The target is GcvH from Christensenella, the lipoyl-carrying protein of the glycine cleavage system; the sequence shown may cover just one domain.

Target sequence: MNAPENLRYTQTHEWIAFTQDGKAKIGITDYAQQVLGDVVYVSLPHSGEEYKKGDIFADVESVKTEAEIYMPMDGKILTANMALVEQPQRVNEDAYGSWLVEVRGLKDEGLLGAAEYEKFVEALSTNG

The starting binder is a 78-residue minibinder: DSERELEQALAMVERFDKRMRELLSKRGLYDKFEVVREKREELLSLIEEKLREEGEIKYEDLVELAKINQEFKREVLR

Modelled complex:
Amino acid sequence: MNAPENLRYTQTHEWIAFTQDGKAKIGITDYAQQVLGDVVYVSLPHSGEEYKKGDIFADVESVKTEAEIYMPMDGKILTANMALVEQPQRVNEDAYGSWLVEVRGLKDEGLLGAAEYEKFVEALSTNG
Amino acid sequence: DSERELEQALAMVERFDKRMRELLSKRGLYDKFEVVREKREELLSLIEEKLREEGEIKYEDLVELAKINQEFKREVLR
Repeated sequence: MNAPENLRYTQTHEWIAFTQDGKAKIGITDYAQQVLGDVVYVSLPHSGEEYKKGDIFADVESVKTEAEIYMPMDGKILTANMALVEQPQRVNEDAYGSWLVEVRGLKDEGLLGAAEYEKFVEALSTNG
Repeated sequence: DSERELEQALAMVERFDKRMRELLSKRGLYDKFEVVREKREELLSLIEEKLREEGEIKYEDLVELAKINQEFKREVLR
């Protein structure tokens, strides 16, 4: 469960990879996919849709439960990774390679680094 | 095993119904509760029909159910 150092994280288990020109990719962490179990469907937004911080923009459904994926800050969907709709199990196989969307408008502010995120996750198991 | 998949399908319908009602309540969309209730009945009827026609619920039926649920959720909450 080693969170990549180059990513940023949320307390709702999204990872963010900041790329170039104000773009970022968003996915769910390895911890999140482990809790979900076998992913059977990924519901993704359309290009051009705008979401505010805290909005649900995507869903990842497993046989056990559903994870609602929250927008970490105001942003606009540029591209949805439709390959995940065809092969949802990739989320389980490679969480950090399985980006859900590419977005514009995100800033590297108020997000967790890898060490902070891992400490947060560790505290979840300690508090039961 | 077909009994496990049936249990999972029924659980998916119940979790979906509960979550939709929570989201509708949070947004004040009370006029849509009946649409959600009708969808729940439709989903249960689809499961019953599949059992009648094929004698079991398969893994691909769970995938299709998830698709139906998520498409409906996105449409209703849009």

The site on the target combines exposed hydrophobic side chains (Val40, Tyr41, Val63), acidic ones (Glu61, Glu66) and a loop running from Val63 to Thr65. The binder meets it with helices 1 and 3. All structures and outcomes here are model predictions, untested by experiment. Each round applies several binder mutations to the running best, initially the starting design.

## Round 1

Binder Ala11 and Glu22 make no steady target contact, while Lys67 rests against target Tyr41. What does Ala11→Glu/Glu22→Lys/Lys67→Arg do?

It is expected to hurt badly, and no reliable pose emerges. With only a conservative swap at the interface, the contacts do not explain the loss.

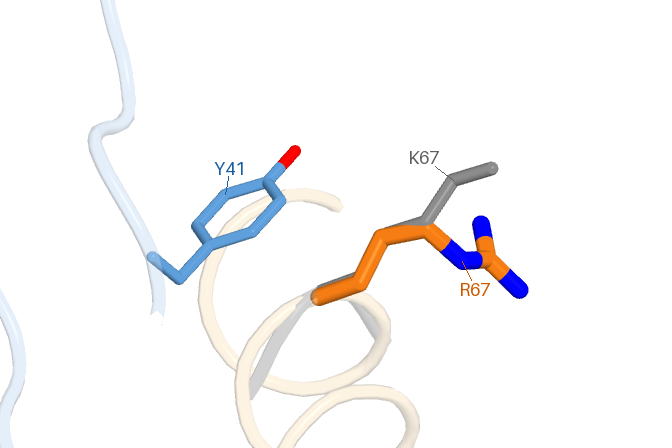
Lys67→Arg beside target Tyr41, with the old side chain gray, the new one orange and target residues blue. Here and below, any dashes link polar atoms that lie close in one sampled model; the text follows the consensus of the predictions, so the two can differ.

## Round 2

Binder Arg19 forms a salt bridge with target Glu68, Leu23 grazes target Ile56 and Glu68, and Leu62 lies against target Val63. How does Arg19→Lys/Leu23→Thr/Leu62→Met fare?

Predicted binding is reduced. Lys19 moves its salt bridge to target Glu66, Thr23 loses contact, and Met62 still meets target Val63. Giving up two leucines may cost packing or helix stability.

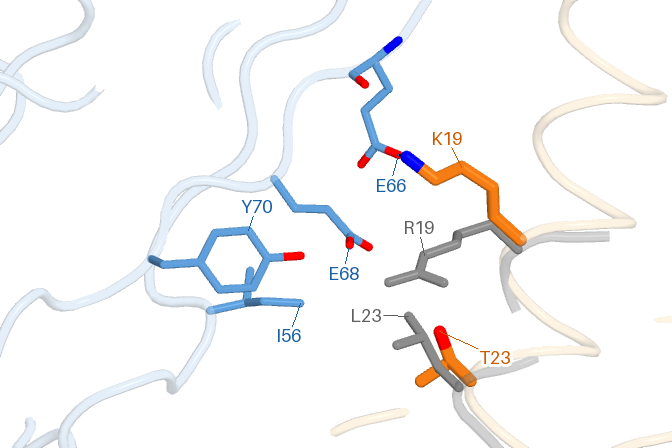
Arg19→Lys/Leu23→Thr with target Ile56, Glu66, Glu68 and Tyr70.

## Round 3

Binder Leu23 sits at the interface's edge, Val63 touches target Val40, and Lys67 touches target Tyr41. What follows from enlarging all three, with Leu23→Phe/Val63→Leu/Lys67→Arg?

The variant comes out far behind in the prediction, without a dependable pose. Leucine may crowd target Val40, although Phe23 could also be responsible.

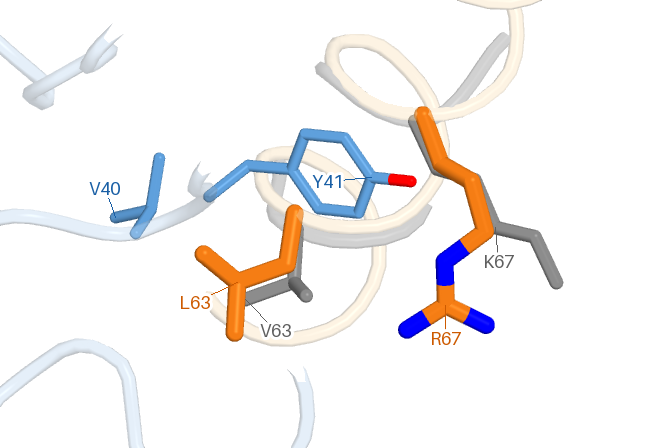
Val63→Leu/Lys67→Arg, laid onto the earlier pose, with target Val40 and Tyr41.

## Round 4

Binder Met12 brushes target Glu61, Glu71 brushes target Tyr41, and Glu22 has no steady partner. Does Met12→Leu/Glu22→Lys/Glu71→Asn matter?

It is predicted to weaken binding greatly, leaving the binder's placement uncertain. Such faint contacts offer no clear cause, though Glu22→Lys is shared with round 1.

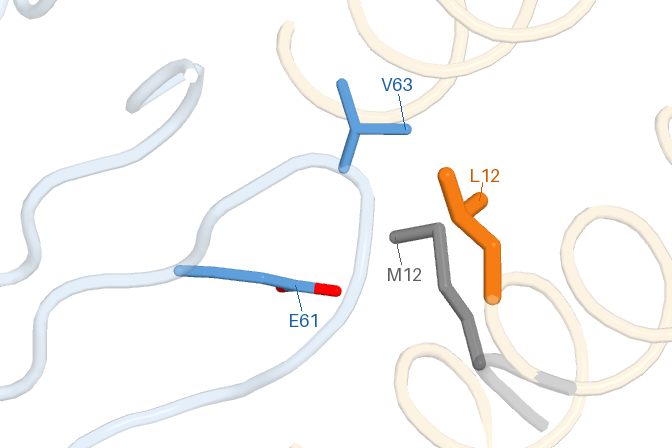
Met12→Leu near target Glu61 and Val63.

## Round 5

Binder Val63, Ala66 and Lys67 touch target Val40, Glu61 and Tyr41, respectively, and binder Lys73 pairs with target Asp59, Glu66 and Glu68. What is the effect of Val63→Met/Ala66→Glu/Lys67→Arg/Lys73→Asp?

Predicted binding falls sharply, and no convincing complex forms. Two new carboxylates would face an already acidic surface, so repulsion is a likely contributor.

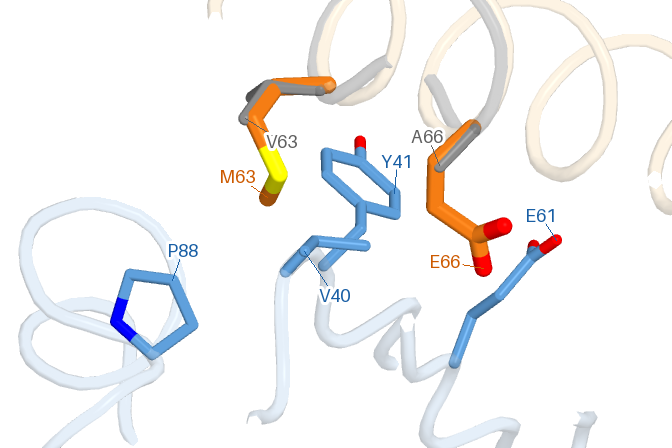
Ala66→Glu/Val63→Met, laid onto the earlier pose, with target Val40, Tyr41, Glu61 and Pro88.

## Round 6

Binder Gln8 touches target Val63, Met12 grazes target Glu61, and Tyr59 covers target Val40. Binder Arg74 hydrogen-bonds to target Ser43 and the Phe57 backbone. Where does Gln8→Lys/Met12→Arg/Tyr59→Leu/Arg74→Ile lead?

It lands far behind in the prediction, with no trustworthy pose. Isoleucine cannot make arginine's hydrogen bonds and leucine offers less surface than tyrosine, so both ends of helix 3 may lose their hold.

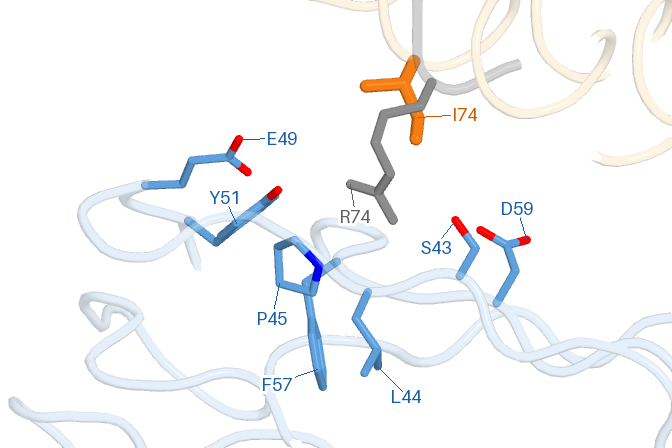
Arg74→Ile, laid onto the earlier pose, with target Ser43, Phe57, Asp59 and nearby residues.

## Round 7

Binder Leu62 touches target Val63, and Lys67 touches target Tyr41. Binder Gln70 lies against target Tyr41, Ser43 and Asp59 and hydrogen-bonds to Glu61 and Glu66. What does Leu62→Phe/Lys67→Arg/Gln70→His bring?

Predicted binding is improved, and this becomes the running best. The pose shifts. Phe62 meets target Val63, His70 keeps target Tyr41 and the bond to Glu61, and Arg67 only skims that tyrosine. Binder Tyr59 gains contact with target Asp38 and a bond to the Val39 backbone, and Arg74 bonds to target Tyr41, while Lys73 lets go of target Asp59.

The new rings may seat helix 3 better on the hydrophobic patch. Arg67 also appeared in three losing variants, so it is no guarantee of a gain.

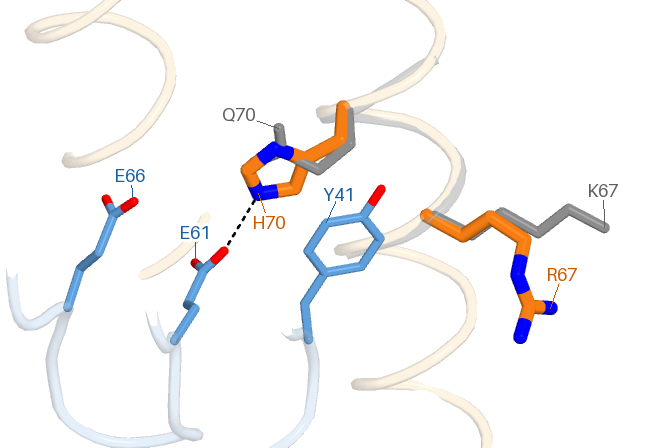
Gln70→His/Lys67→Arg, with the old binder laid onto the new pose, beside target Tyr41, Glu61 and Glu66.

## Round 8

Binder Arg15 now pairs with target Glu61, bonds to the Ser62 and Lys64 backbone, and touches Thr65. Binder Arg19 pairs with target Glu66, and Phe62 touches target Val63. How does Arg15→Val/Arg19→Met/Phe62→Tyr compare?

It is expected to hurt severely, and the pose becomes unreliable. Neither valine nor methionine can replace the salt bridges, which probably leaves helix 1 poorly anchored.

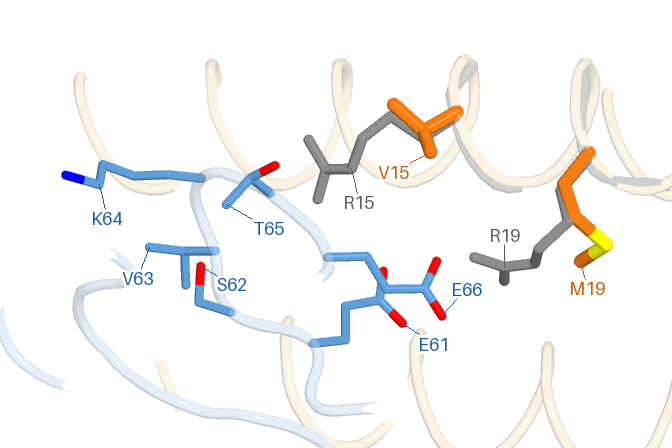
Arg15→Val/Arg19→Met, laid onto the earlier pose, with target Glu61 through Glu66.

## Round 9

Binder Arg15 and Arg19 hold the target's loop and flanking glutamates, while Ala66 nestles against target Val40 and Tyr41. What happens with Arg15→Lys/Arg19→Leu/Ala66→Gly?

Predicted binding is greatly reduced, with no settled pose. Lysine keeps the charge but lacks arginine's broad array of hydrogen-bond donors. Leucine cannot form a salt bridge, and glycine removes a packing methyl and tends to loosen helices, so each may contribute.

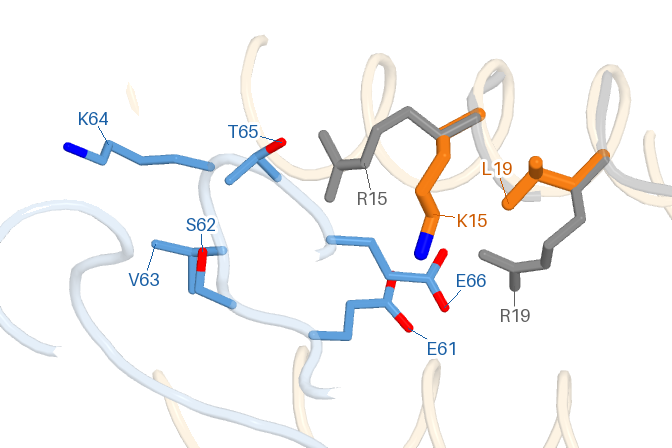
Arg15→Lys/Arg19→Leu, laid onto the earlier pose, with target Glu61 through Glu66.

## Round 10

Binder Arg4 and Glu5 have no steady partners, Met12 skims target Val40, Glu61, Ser62 and Val63, and Arg19 pairs with target Glu66. What comes of Arg4→Glu/Glu5→Thr/Met12→Phe/Arg19→Lys?

The set is predicted to strengthen binding and is carried forward as the running best. Phe12 presses against target Val40, Glu61 and Val63, Lys19 keeps the salt bridge, and Glu4 and Thr5 stay clear of the target. Binder Arg15 loses its pairing with target Glu61 but gains a bond to the Val63 backbone and contact with Lys64, and binder Tyr59 settles against target Val39.

The likeliest explanation is that the phenyl ring fills space methionine occupied only loosely, though no variant tests it alone.

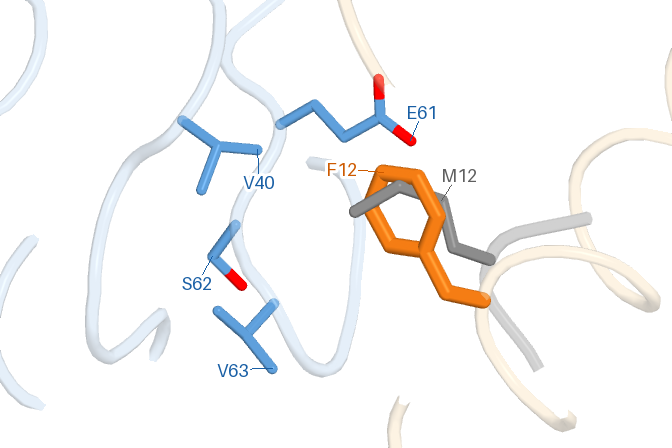
Met12→Phe among target Val40, Glu61, Ser62 and Val63.

## Round 11

Binder Phe12 sits between the target's valines, Arg15 bonds to the loop backbone, Lys19 pairs with target Glu66, and Arg74 bonds to target Tyr41. How does Phe12→Val/Arg15→Gln/Lys19→Arg/Arg74→Trp turn out?

It trails by a wide margin in the prediction. In a shifted pose, Val12 touches only target Lys64, Gln15 bonds to target Thr65, and Trp74 rests on target Ser43 and Asp59. Arg19 pairs with both target Glu66 and Glu68, but the extra salt bridge apparently cannot offset the lost ring packing and backbone bonds.

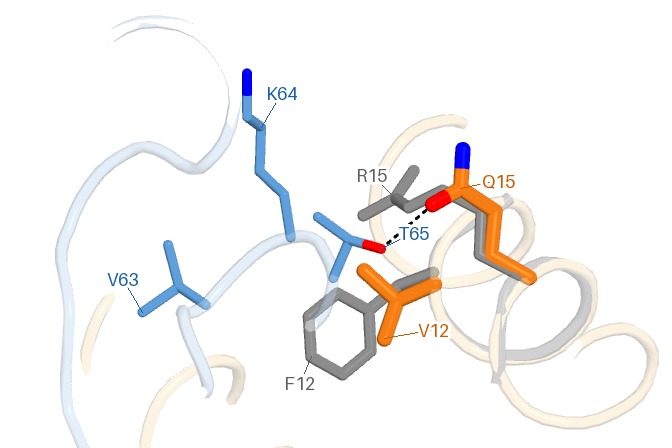
Arg15→Gln/Phe12→Val, with the old binder laid onto the new pose, beside target Val63, Lys64 and Thr65.

## Round 12

Binder Arg15 grips the target's loop, Tyr59 spans target Asp38 to Val40, Val63 touches target Val40, and His70 contacts target Tyr41 and Glu61. What does Arg15→Asp/Tyr59→Leu/Val63→Leu/His70→Ile do?

Predicted binding drops steeply, and the binder finds no clear position. Three hydrogen-bonding side chains are replaced, and aspartate would probably be repelled by the target's glutamates.

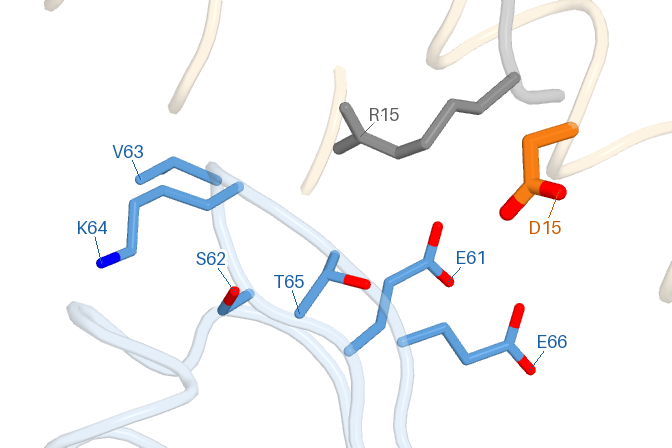
Arg15→Asp with target Glu61 through Glu66.

## Round 13

Binder Phe12 contacts target Val40, Glu61 and Val63. Binder Arg67 now lies along target Tyr41 and bonds to the Glu86 backbone, while Arg74 bonds to the same tyrosine. How does Phe12→Tyr/Arg67→Ile/Arg74→Ile fare?

It is expected to hurt considerably. Tyr12 hydrogen-bonds to target Glu61 but loses the valine contacts, Ile67 only grazes target Tyr41, and Ile74 has no steady partner. The hydroxyl may draw the ring off its hydrophobic seat, while the isoleucines lack arginine's reach and donors.

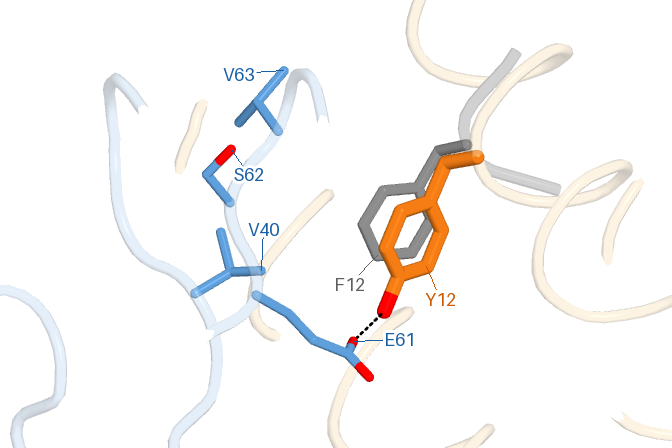
Phe12→Tyr among target Val40, Glu61, Ser62 and Val63.

## Round 14

Binder Arg15 and Phe62 both contact the target's loop, while Ala66 and Arg67 lie against target Tyr41. What follows from Arg15→Gln/Phe62→Tyr/Ala66→Asp/Arg67→Glu?

The variant is predicted to weaken binding drastically and yields no credible pose. Aspartate would push a charge against hydrophobic side chains, and losing two arginines probably makes the binder a poorer match for this acidic site.

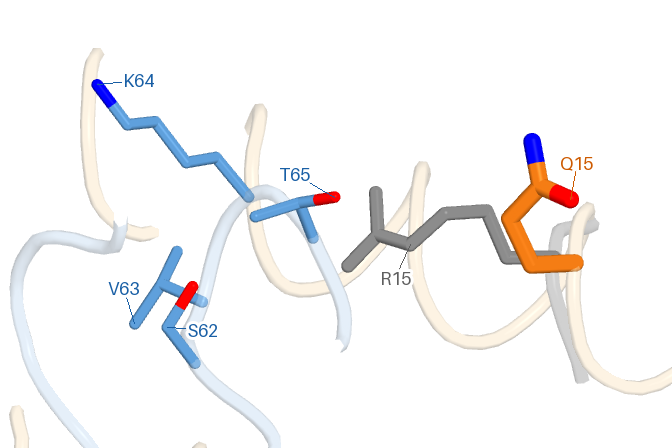
Arg15→Gln, laid onto the earlier pose, with target Ser62 through Thr65.

## Round 15

Binder Phe12 covers the target's valines, Arg15 holds its loop, Lys19 pairs with target Glu66, and Arg67 reaches target Tyr41 and Glu86. What is the effect of Phe12→Met/Arg15→Gln/Lys19→Leu/Arg67→Ala?

Predicted binding is much reduced, with the pose left in doubt. Methionine served at position 12 earlier, so removing three basic side chains seems the larger problem.

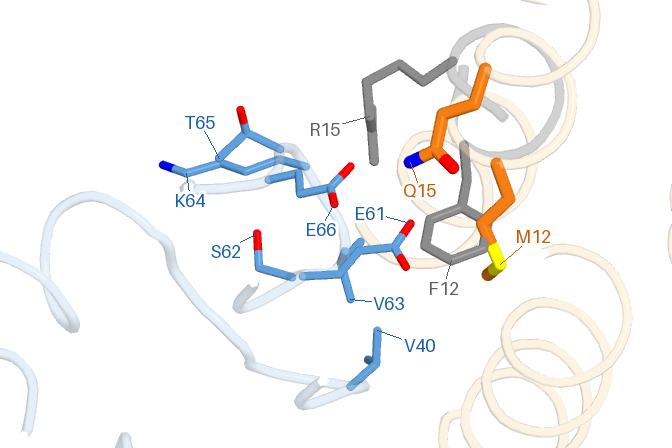
Arg15→Gln/Phe12→Met, laid onto the earlier pose, with target Val40 and Glu61 through Glu66.

## Round 16

Binder Phe12 and Arg15 both contact target Val63, and Arg74 bonds to target Tyr41. Where does Phe12→Leu/Arg15→Glu/Arg74→Ile lead?

It comes out far behind in the prediction and cannot be placed reliably. Glutamate cannot donate hydrogen bonds to the loop's carbonyls, and the other two mutations probably give up packing and the bond to the tyrosine.

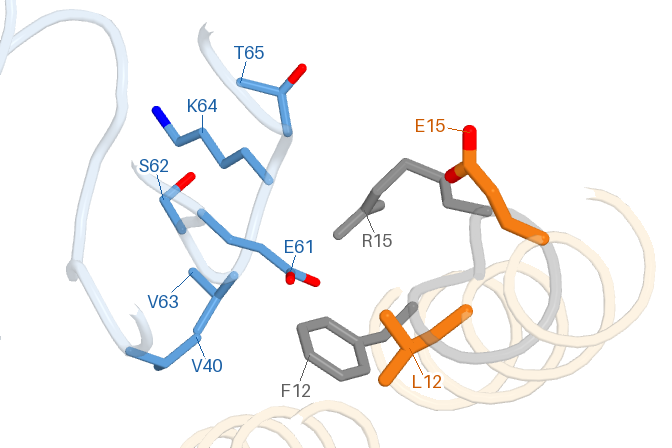
Arg15→Glu/Phe12→Leu with target Val40 and Glu61 through Thr65.

## The design and its target

The overall best is the round 10 design: DSEETLEQALAFVERFDKKMRELLSKRGLYDKFEVVREKREELLSLIEEKLREEGEIKYEDFVELARINHEFKREVLR

It carries Arg4→Glu/Glu5→Thr/Met12→Phe/Arg19→Lys/Leu62→Phe/Lys67→Arg/Gln70→His. It comes out far ahead of the start in the prediction, with a confidently modelled interface.

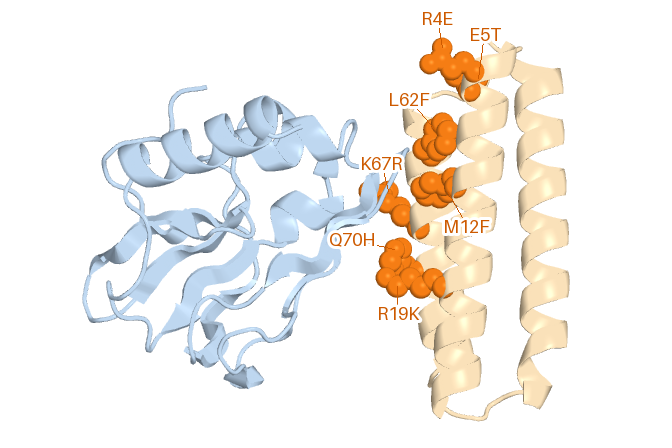
The final complex, with the target pale blue, the binder pale orange and side chains that differ from the start as orange spheres.

Mutations always came in groups, so individual preferences are inferences. The predictions favor covering target Val40 and Val63 with rings: phenylalanine at binder positions 12 and 62, and tyrosine at 59, which also bonds to the target's Val39 backbone. Beside these, they favor keeping binder Gln8 and the compact Val63 and Ala66.

Around this patch, they favor hydrogen-bond donors and positive charge. Binder Arg15 holds the target's loop backbone, and every variant replacing it fares far worse. Lysine or arginine at binder position 19 pairs with target Glu66. Binder Arg67, His70 and Arg74 surround target Tyr41, with the histidine also bonding to target Glu61.

The predictions disfavor variants that put acids at binder positions 15, 66 or 67, enlarge binder Val63, replace Phe12, or trade the basic interface residues for hydrophobic ones.